Client: The target is the ethanolamine utilization protein EutN from Planctomycetota, possibly just one domain of it: MQTARVLGSTRATVKDKSLGGVRLVIVQPLLLNDSPDGPPLIAVDGLGCRRGDQVMLTSDGTLAREITQNENTPARWSVAGILD

The starting design is a 73-residue minibinder: SNEWIDGQAELIINTVFESREVFKEKSYPEARAYLRRRVREEARKRGYSEAEFEKIWRMAAILLLQYAPPEFQ

Modelled complex:
Amino acid sequence: MQTARVLGSTRATVKDKSLGGVRLVIVQPLLLNDSPDGPPLIAVDGLGCRRGDQVMLTSDGTLAREITQNENTPARWSVAGILD
Amino acid sequence: SNEWIDGQAELIINTVFESREVFKEKSYPEARAYLRRRVREEARKRGYSEAEFEKIWRMAAILLLQYAPPEFQ
């Protein structure tokens, strides 16, 4: 599991059928001390996280396929949880 | 801080997803140049300043590698 901070969000345009209607977020992965852990990522969000939230990410394709309702989704990262 | 309002995040993310089709037709340098021109045009249409365009593009360019063909990673 990888922690991250949400930098921005948008509702997906429907041009990519596997991403139609899905919310996407730009996130900054974090180290345990909340310093940046590598470059930003794009993740699929099924939970409704907001800019500034700290979240848990997963690269497990199962959650991405559930959120997109698409077995062949190109999404690599998904929001697995929102931290309090 | 590199936080983005919704319109800016939309432009960043749409650019990255558009790149998937552009890479089918263009080399990485050509695709990058094409996408930068498109982002500049769209930023101007939305009333973003040149400074805002540069911040948007810098983020898009960083994220673009997530979708670049493997030979460019």
């Amino acid at each position: 599991m990888q922690t991250a901070r949400v930098l921005g969000s948008t509702r997906a345009t429907v041009k990519d059928k596997s991403l139609g209607g899905v919310r996407l977020v730009i996130v900054q992965p974090l180290l345990l001390n909340d310093s940046p852990d590598g470059p930003p990522l794009i993740a699929v969000d099924g939970l409704g996280c907001r800019r500034g939230d700290q979240v848990m990410l997963t690269s497990d394709g199962t959650l991405a396929r559930e959120i997109t309702q698409n077995e062949n989704t190109p999404a690599r990262w998904s929001v697995a949880g929102i931290l309090d | 801080s590199n936080e983005w309002i919704d319109g800016q995040a939309e432009l960043i993310i749409n650019t990255v997803f558009e790149s998937r089709e552009v890479f089918k037709e263009k080399s990485y340098p050509e695709a990058r140049a094409y996408l930068r021109r498109r982002v500049r045009e769209e930023a101007r249409k939305r009333g973003y300043s040149e400074a805002e365009f540069e911040k948007i593009w810098r983020m898009a360019a960083i994220l673009l590698l997530q979708y670049a063909p493997p030979e460019f990673q």

Where does it sit on the target?

Consultant: All the structures and outcomes here are computed predictions, so real binding may differ. The binder lies across several of the target's strands and nearby loops. In its opening loop, W4 forms a backbone hydrogen bond with target L7. Its first helix places A9 against target G8 and S9, then lays I12, I13, V16 and F17 over a hydrophobic patch that includes target L24, I26 and I42. From its third helix, M59, L63 and Q66 meet the target around P40 to I42.

Client: What does N2Y+D6Y+E10F+F17L do?

Consultant: This variant ranks far worse, so the starting design remains the template, the one that further mutations are made on. Binder F17 rests on target L19, L24 and I42, while N2, D6 and E10 only graze the target. The variant cannot be placed reliably, leaving no new contacts to read and no way to single out one mutation.

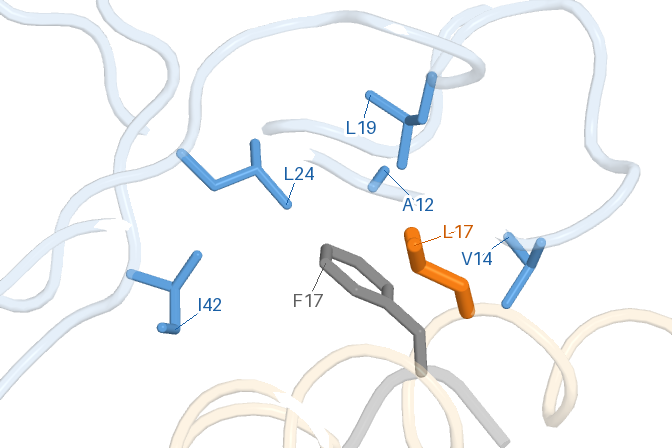
Binder F17L near target L19, L24 and I42, with the old side chain gray, the new one orange and target residues blue. Here and below, any dashes link polar atoms that lie close in one sampled model; a bond that most other predictions lack is treated as absent in the text.

Client: And E3Y, in the opening loop?

Consultant: Predicted binding is improved, and this becomes the template. Binder E3 lies against target R51 alone, whereas the tyrosine also reaches L7 and G52. A broad aromatic ring plausibly covers more of this surface than glutamate can.

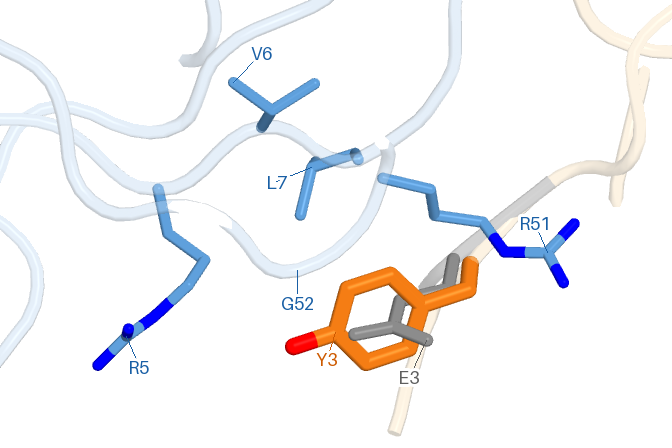
Binder E3Y beside target R5, L7, R51 and G52.

Client: What about W4F next door?

Consultant: It comes out ahead in the prediction and is carried forward. The backbone hydrogen bond with target L7 survives, although the smaller ring gives up its packing against that residue in this model. Meanwhile, binder Y3 gains contact with target R5. The loop may settle more comfortably with less bulk at position 4.

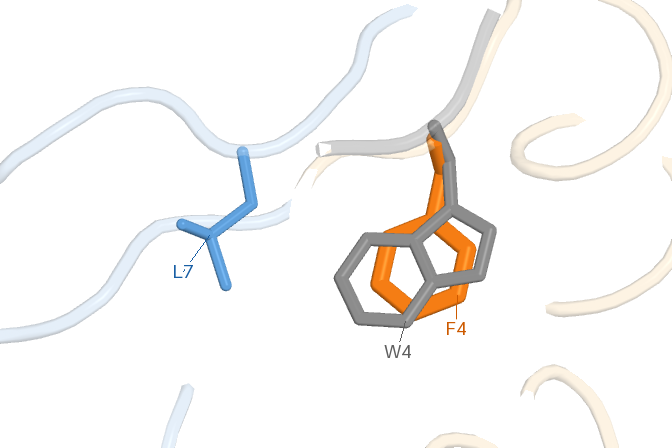
Binder W4F next to target L7.

Client: How does E10H+V16I+M59R+Y67V fare?

Consultant: It is a much poorer predicted binder, with no dependable placement on the target, and the template stays. In the template, binder E10 lies on target T10, V16 brushes target I42, M59 covers target I26 and P40, and Y67 makes no lasting contact. A charged arginine could be costly on the nonpolar surface under M59, but the other mutations may contribute too.

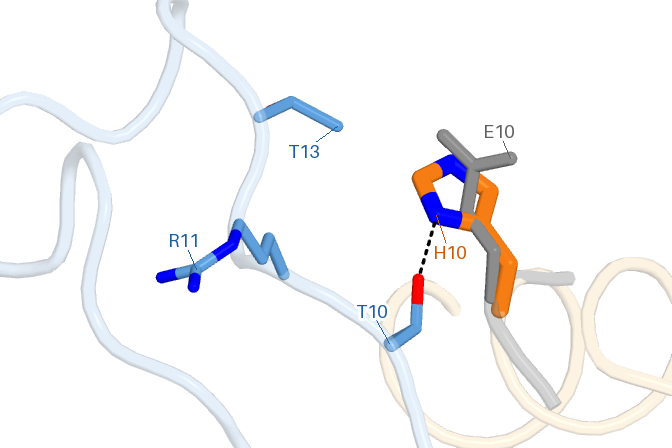
Binder E10H near target T10, R11 and T13.

Client: What happens with I5S+L11I+F17M+F23M?

Consultant: The variant ranks better, and all four mutations enter the template. Binder M17 sits on target L24 and I42, as F17 does before the change. Position 5 still only skims target R51, and positions 11 and 23 stay off the interface.

Other contacts shift. Binder I13 picks up target V25, and V16 closes onto target I42. Binder Q66 moves to target P39, giving up its contact with L41 and its hydrogen bond to the P40 backbone. A flexible methionine might let the first helix seat more snugly, though the gain belongs to the set as a whole.

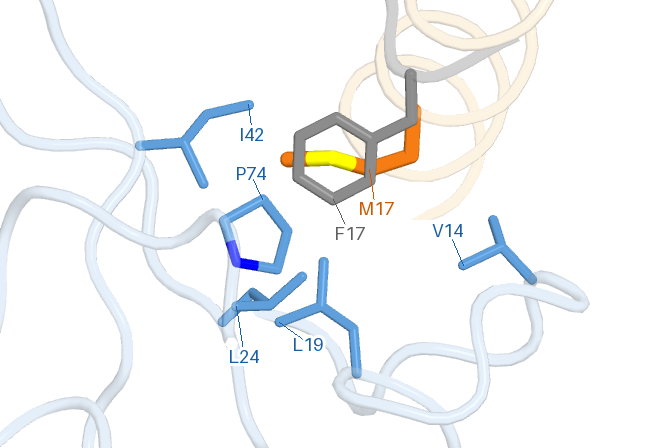
Binder F17M among target V14, L19, L24 and I42.

Client: And A9I+N14W+E18D+Q66W?

Consultant: Predicted binding is sharply reduced, so none of these is kept. Binder I9 extends beyond target G8 and S9 to T10 and I26. At binder position 14, a hydrogen bond to target T13 gives way to tryptophan packing on A12 and T13. Binder D18 loses a faint contact with target V14, W66 leaves target P39, and I13 loses target V25. The bigger side chains may be displacing the helix even as they touch more of the target.

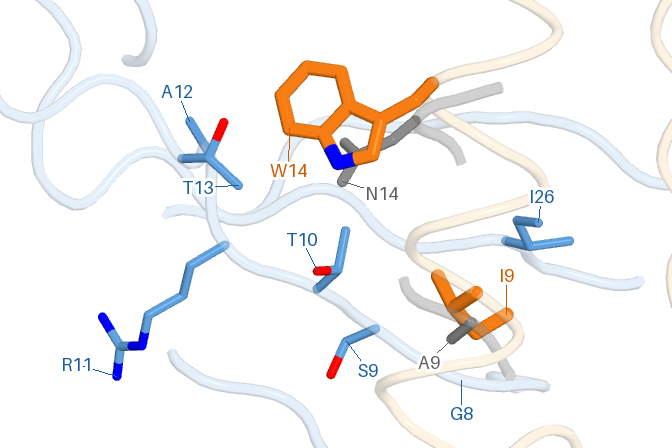
Binder A9I and N14W along target G8 to T13, with target I26 nearby.

Client: What does N2I do?

Consultant: Predicted binding is essentially unchanged, and the template keeps N2. Isoleucine turns a glancing contact with target L7 into proper packing, while binder Y3 loses target R5. Hydrophobic contact at this end of the loop seems to buy little.

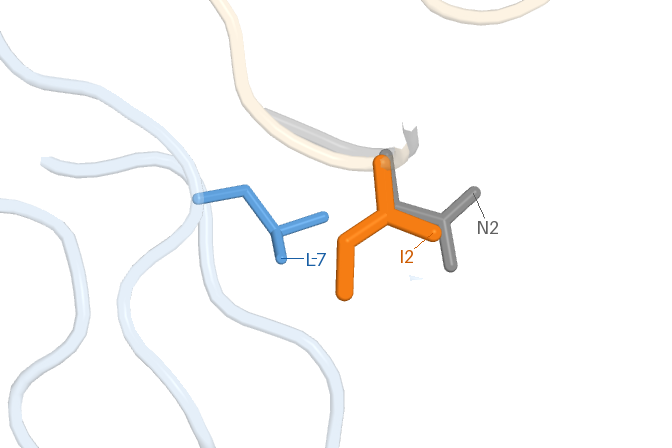
Binder N2I beside target L7.

Client: What about A9I by itself?

Consultant: It ranks worse, so A9 stays. Again the isoleucine adds target T10 and I26 to G8 and S9, and again binder I13 loses target V25. Glycine has no side chain, so a helix can approach target G8 closely with an alanine, and a branched residue probably props it away. The drop is smaller than with A9I+N14W+E18D+Q66W, suggesting that the other mutations there add harm as a group.

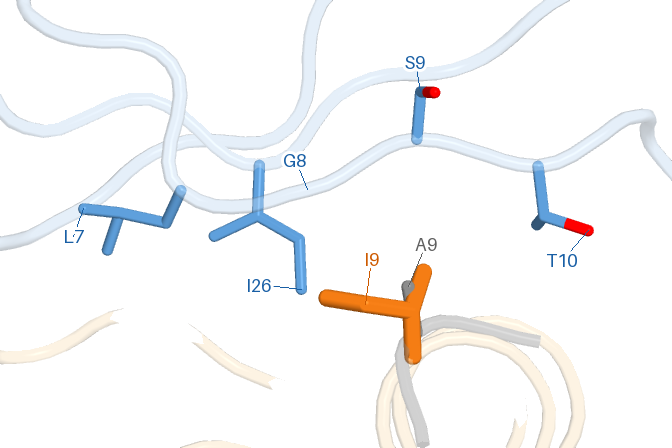
Binder A9I facing target G8, S9, T10 and I26.

Client: How about L65Q, in the third helix?

Consultant: It comes out level with the template and is not adopted. Neither leucine nor glutamine holds a contact with the target here, which fits the tolerance for a polar replacement.

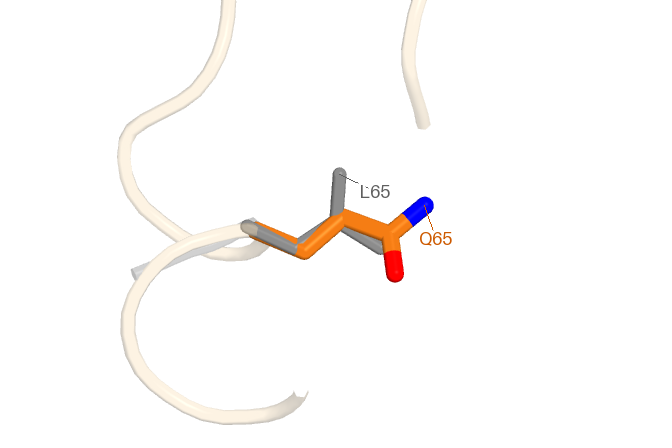
Binder L65Q, with no target residue close enough to be drawn.

Client: And E21D?

Consultant: The predicted effect is neutral, and E21 remains. Binder E21 sits near target D16, another negative charge, and the shorter aspartate withdraws from it. Any repulsion relieved appears too mild to matter.

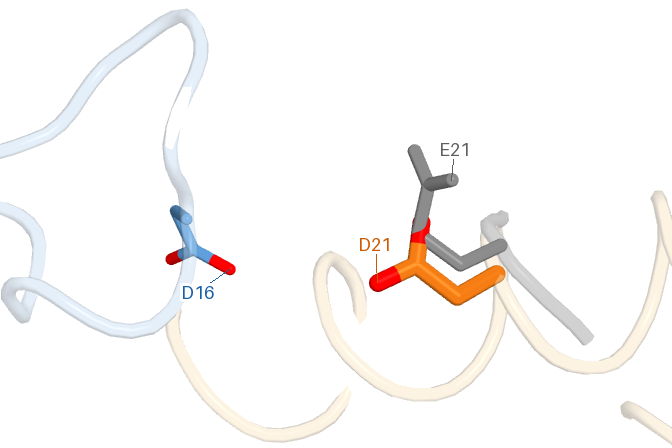
Binder E21D near target D16.

Client: What does Y3E do in this template?

Consultant: It ranks about the same, so Y3 is retained. The tyrosine's contacts with target R5, L7 and G52 disappear, but glutamate lies along target R51 and forms a salt bridge with it. That charge pair, absent from the starting model, may make up for the lost packing. Tyrosine's earlier advantage therefore seems to depend on the rest of the binder.

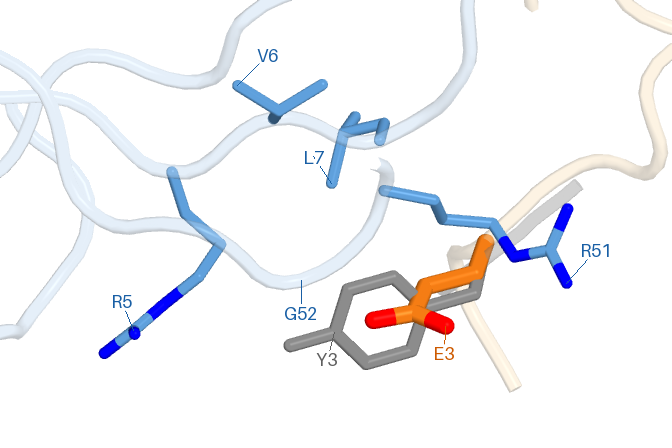
Binder Y3E beside target R5, L7, R51 and G52.

Client: How does R20K compare?

Consultant: Predicted binding holds steady, and the template is unaltered. Binder R20 has a salt bridge with target D16 in the starting design, but by now it only grazes target P74. Lysine makes no stable contact, so there is apparently little to lose.

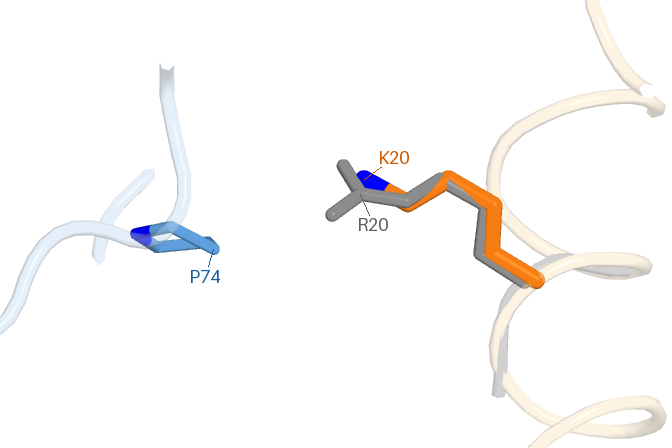
Binder R20K near target P74.

Client: And N14S?

Consultant: It comes out neither ahead nor behind, and N14 stays. The shorter serine drops the hydrogen bond to target T13. Such a bond may be worth little when water can satisfy both partners instead.

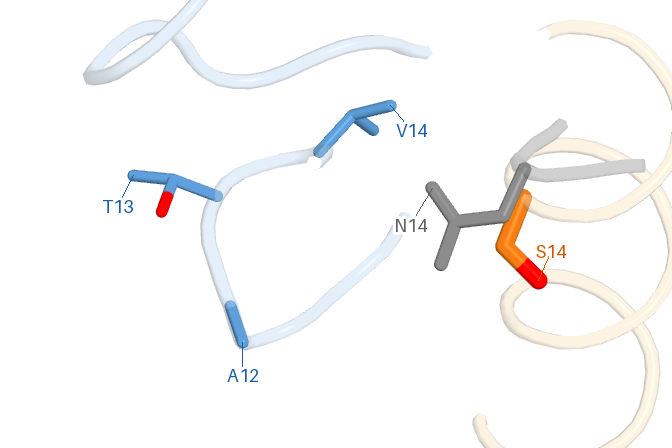
Binder N14S alongside target A12, T13 and V14.

Client: What happens with A9L?

Consultant: The predicted effect is strongly negative, and the template keeps alanine. Leucine touches target G8 but no longer S9. The opening loop shifts too: binder Y3 loses target R5, L7 and G52, while binder N2 comes to rest on target L7. Both larger residues at position 9 disturb contacts elsewhere, which points to a shortage of room against this strand.

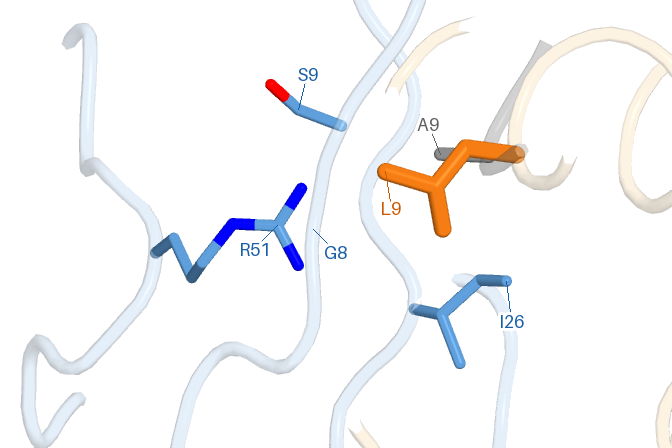
Binder A9L with target G8, S9, I26 and R51.

Client: What about I62A?

Consultant: It is an equally ranked predicted binder, near enough, and is not carried forward. Alanine still meets target P40, so the bulk of isoleucine seems dispensable. Binder I13 also loses target V25 here, which means that this loss alone is unlikely to explain the A9I result.

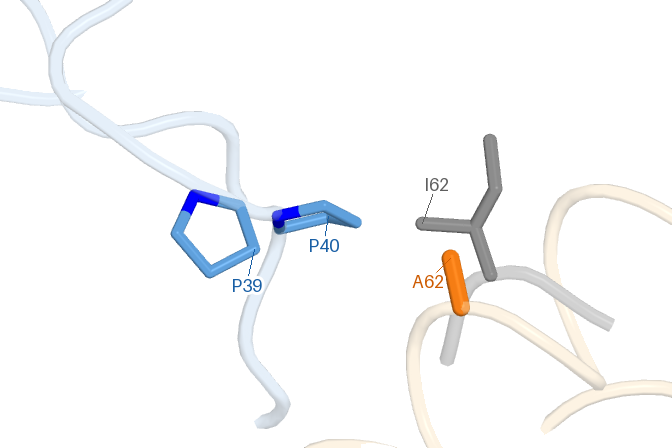
Binder I62A next to target P39 and P40.

Client: How does N2M do?

Consultant: The ranking hardly moves, and N2 remains. Methionine lies against target L7, which asparagine only brushes. As with N2I, the added nonpolar contact brings no predicted benefit.

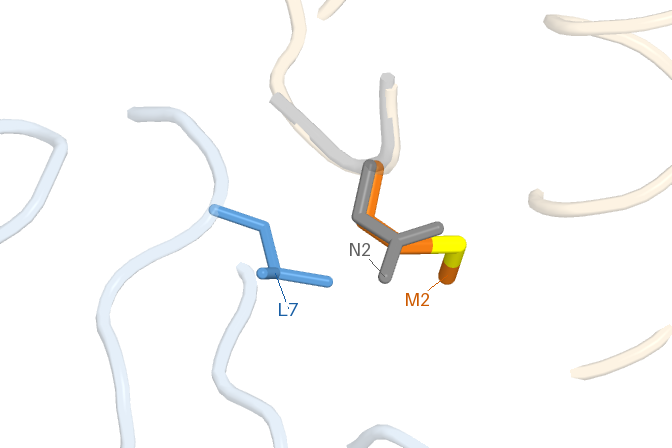
Binder N2M beside target L7.

Client: And F4D+I12F+I13H+M59I?

Consultant: That variant falls far behind in the prediction and is set aside, with no trustworthy bound arrangement. In the current template, binder F4 packs against target L7 and makes backbone hydrogen bonds with L7 and R51. Binder I12 rests on target I26, I13 spans target T10, L24, V25 and I26, and M59 covers target I26 and P40.

The mutations put a charge and a polar ring into hydrophobic contacts, and reshape both of the other side chains over target I26. Any of these could disrupt the fit, and their effects cannot be separated.

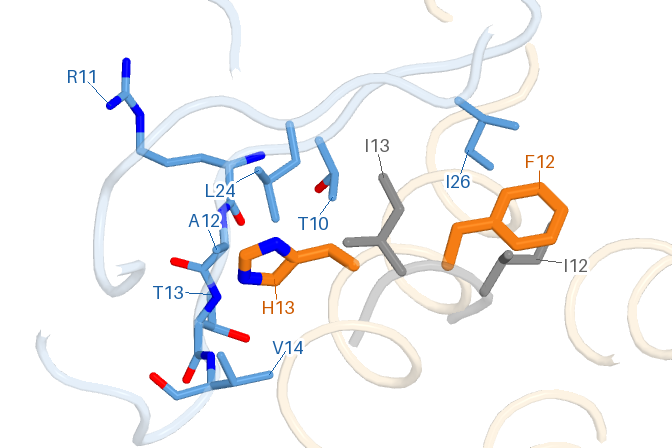
Binder I13H and I12F, with the variant laid onto the template's pose, near target T10, L24 and I26.

Client: What does M17L do?

Consultant: Predicted binding is about the same, so M17 stays. Leucine trades methionine's contacts with target L24 and I42 for target L19, another part of the same hydrophobic surface. This hints that leucine at 17 is not by itself behind the drop with N2Y+D6Y+E10F+F17L, although the templates differ.

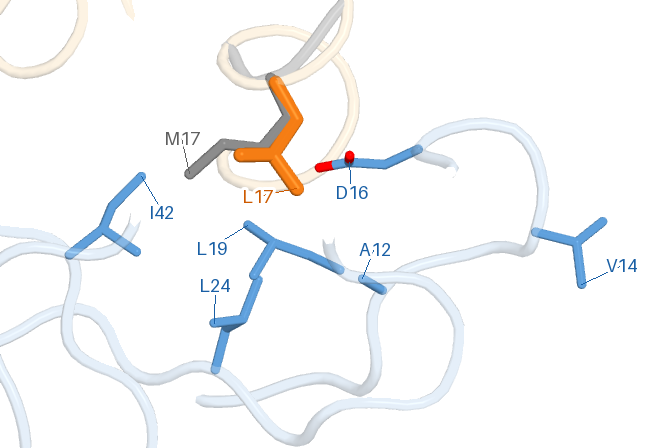
Binder M17L among target V14, L19, L24 and I42.

Client: Which design is best overall?

Consultant: The template carrying E3Y+W4F+I5S+L11I+F17M+F23M. It ranks far better than the start, and its interface is predicted with confidence. Its sequence is: SNYFSDGQAEIIINTVMESREVMKEKSYPEARAYLRRRVREEARKRGYSEAEFEKIWRMAAILLLQYAPPEFQ

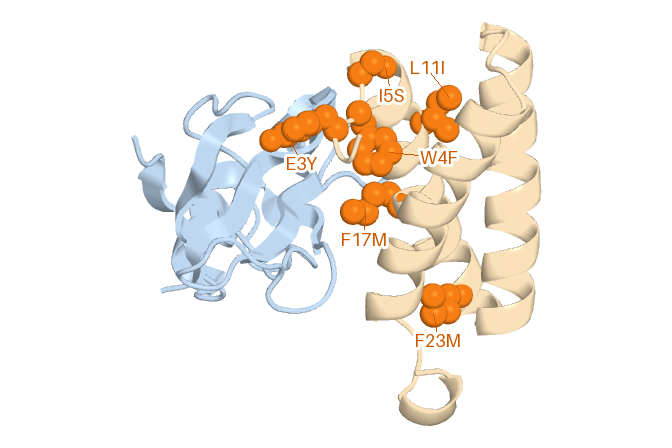
The whole final complex, with the target pale blue, the binder pale orange and side chains that differ from the start as orange spheres.

Client: So what does this target want from a binder?

Consultant: The predictions favor a hydrophobic face over target L24, I26, P40 and I42, supplied by binder I12, I13, V16, M17, M59 and L63, with leucine also accepted at 17. Most of that face is inferred from contacts and combined mutations. The clearest single preference is for a small residue at binder position 9, where alanine fits against target G8 and S9. In the opening loop, phenylalanine is preferred to tryptophan at position 4, with its backbone bonded to target L7. Position 3 can meet target R51 with either tyrosine or glutamate in the best design.

The single mutations at binder positions 2, 14, 20, 21, 62 and 65 make little predicted difference. The predictions disfavor bulk at position 9 and combinations that put charged or polar residues into the hydrophobic contacts. They also suggest judging a larger side chain by what it does to its neighbors, since touching more of the target does not by itself improve predicted binding.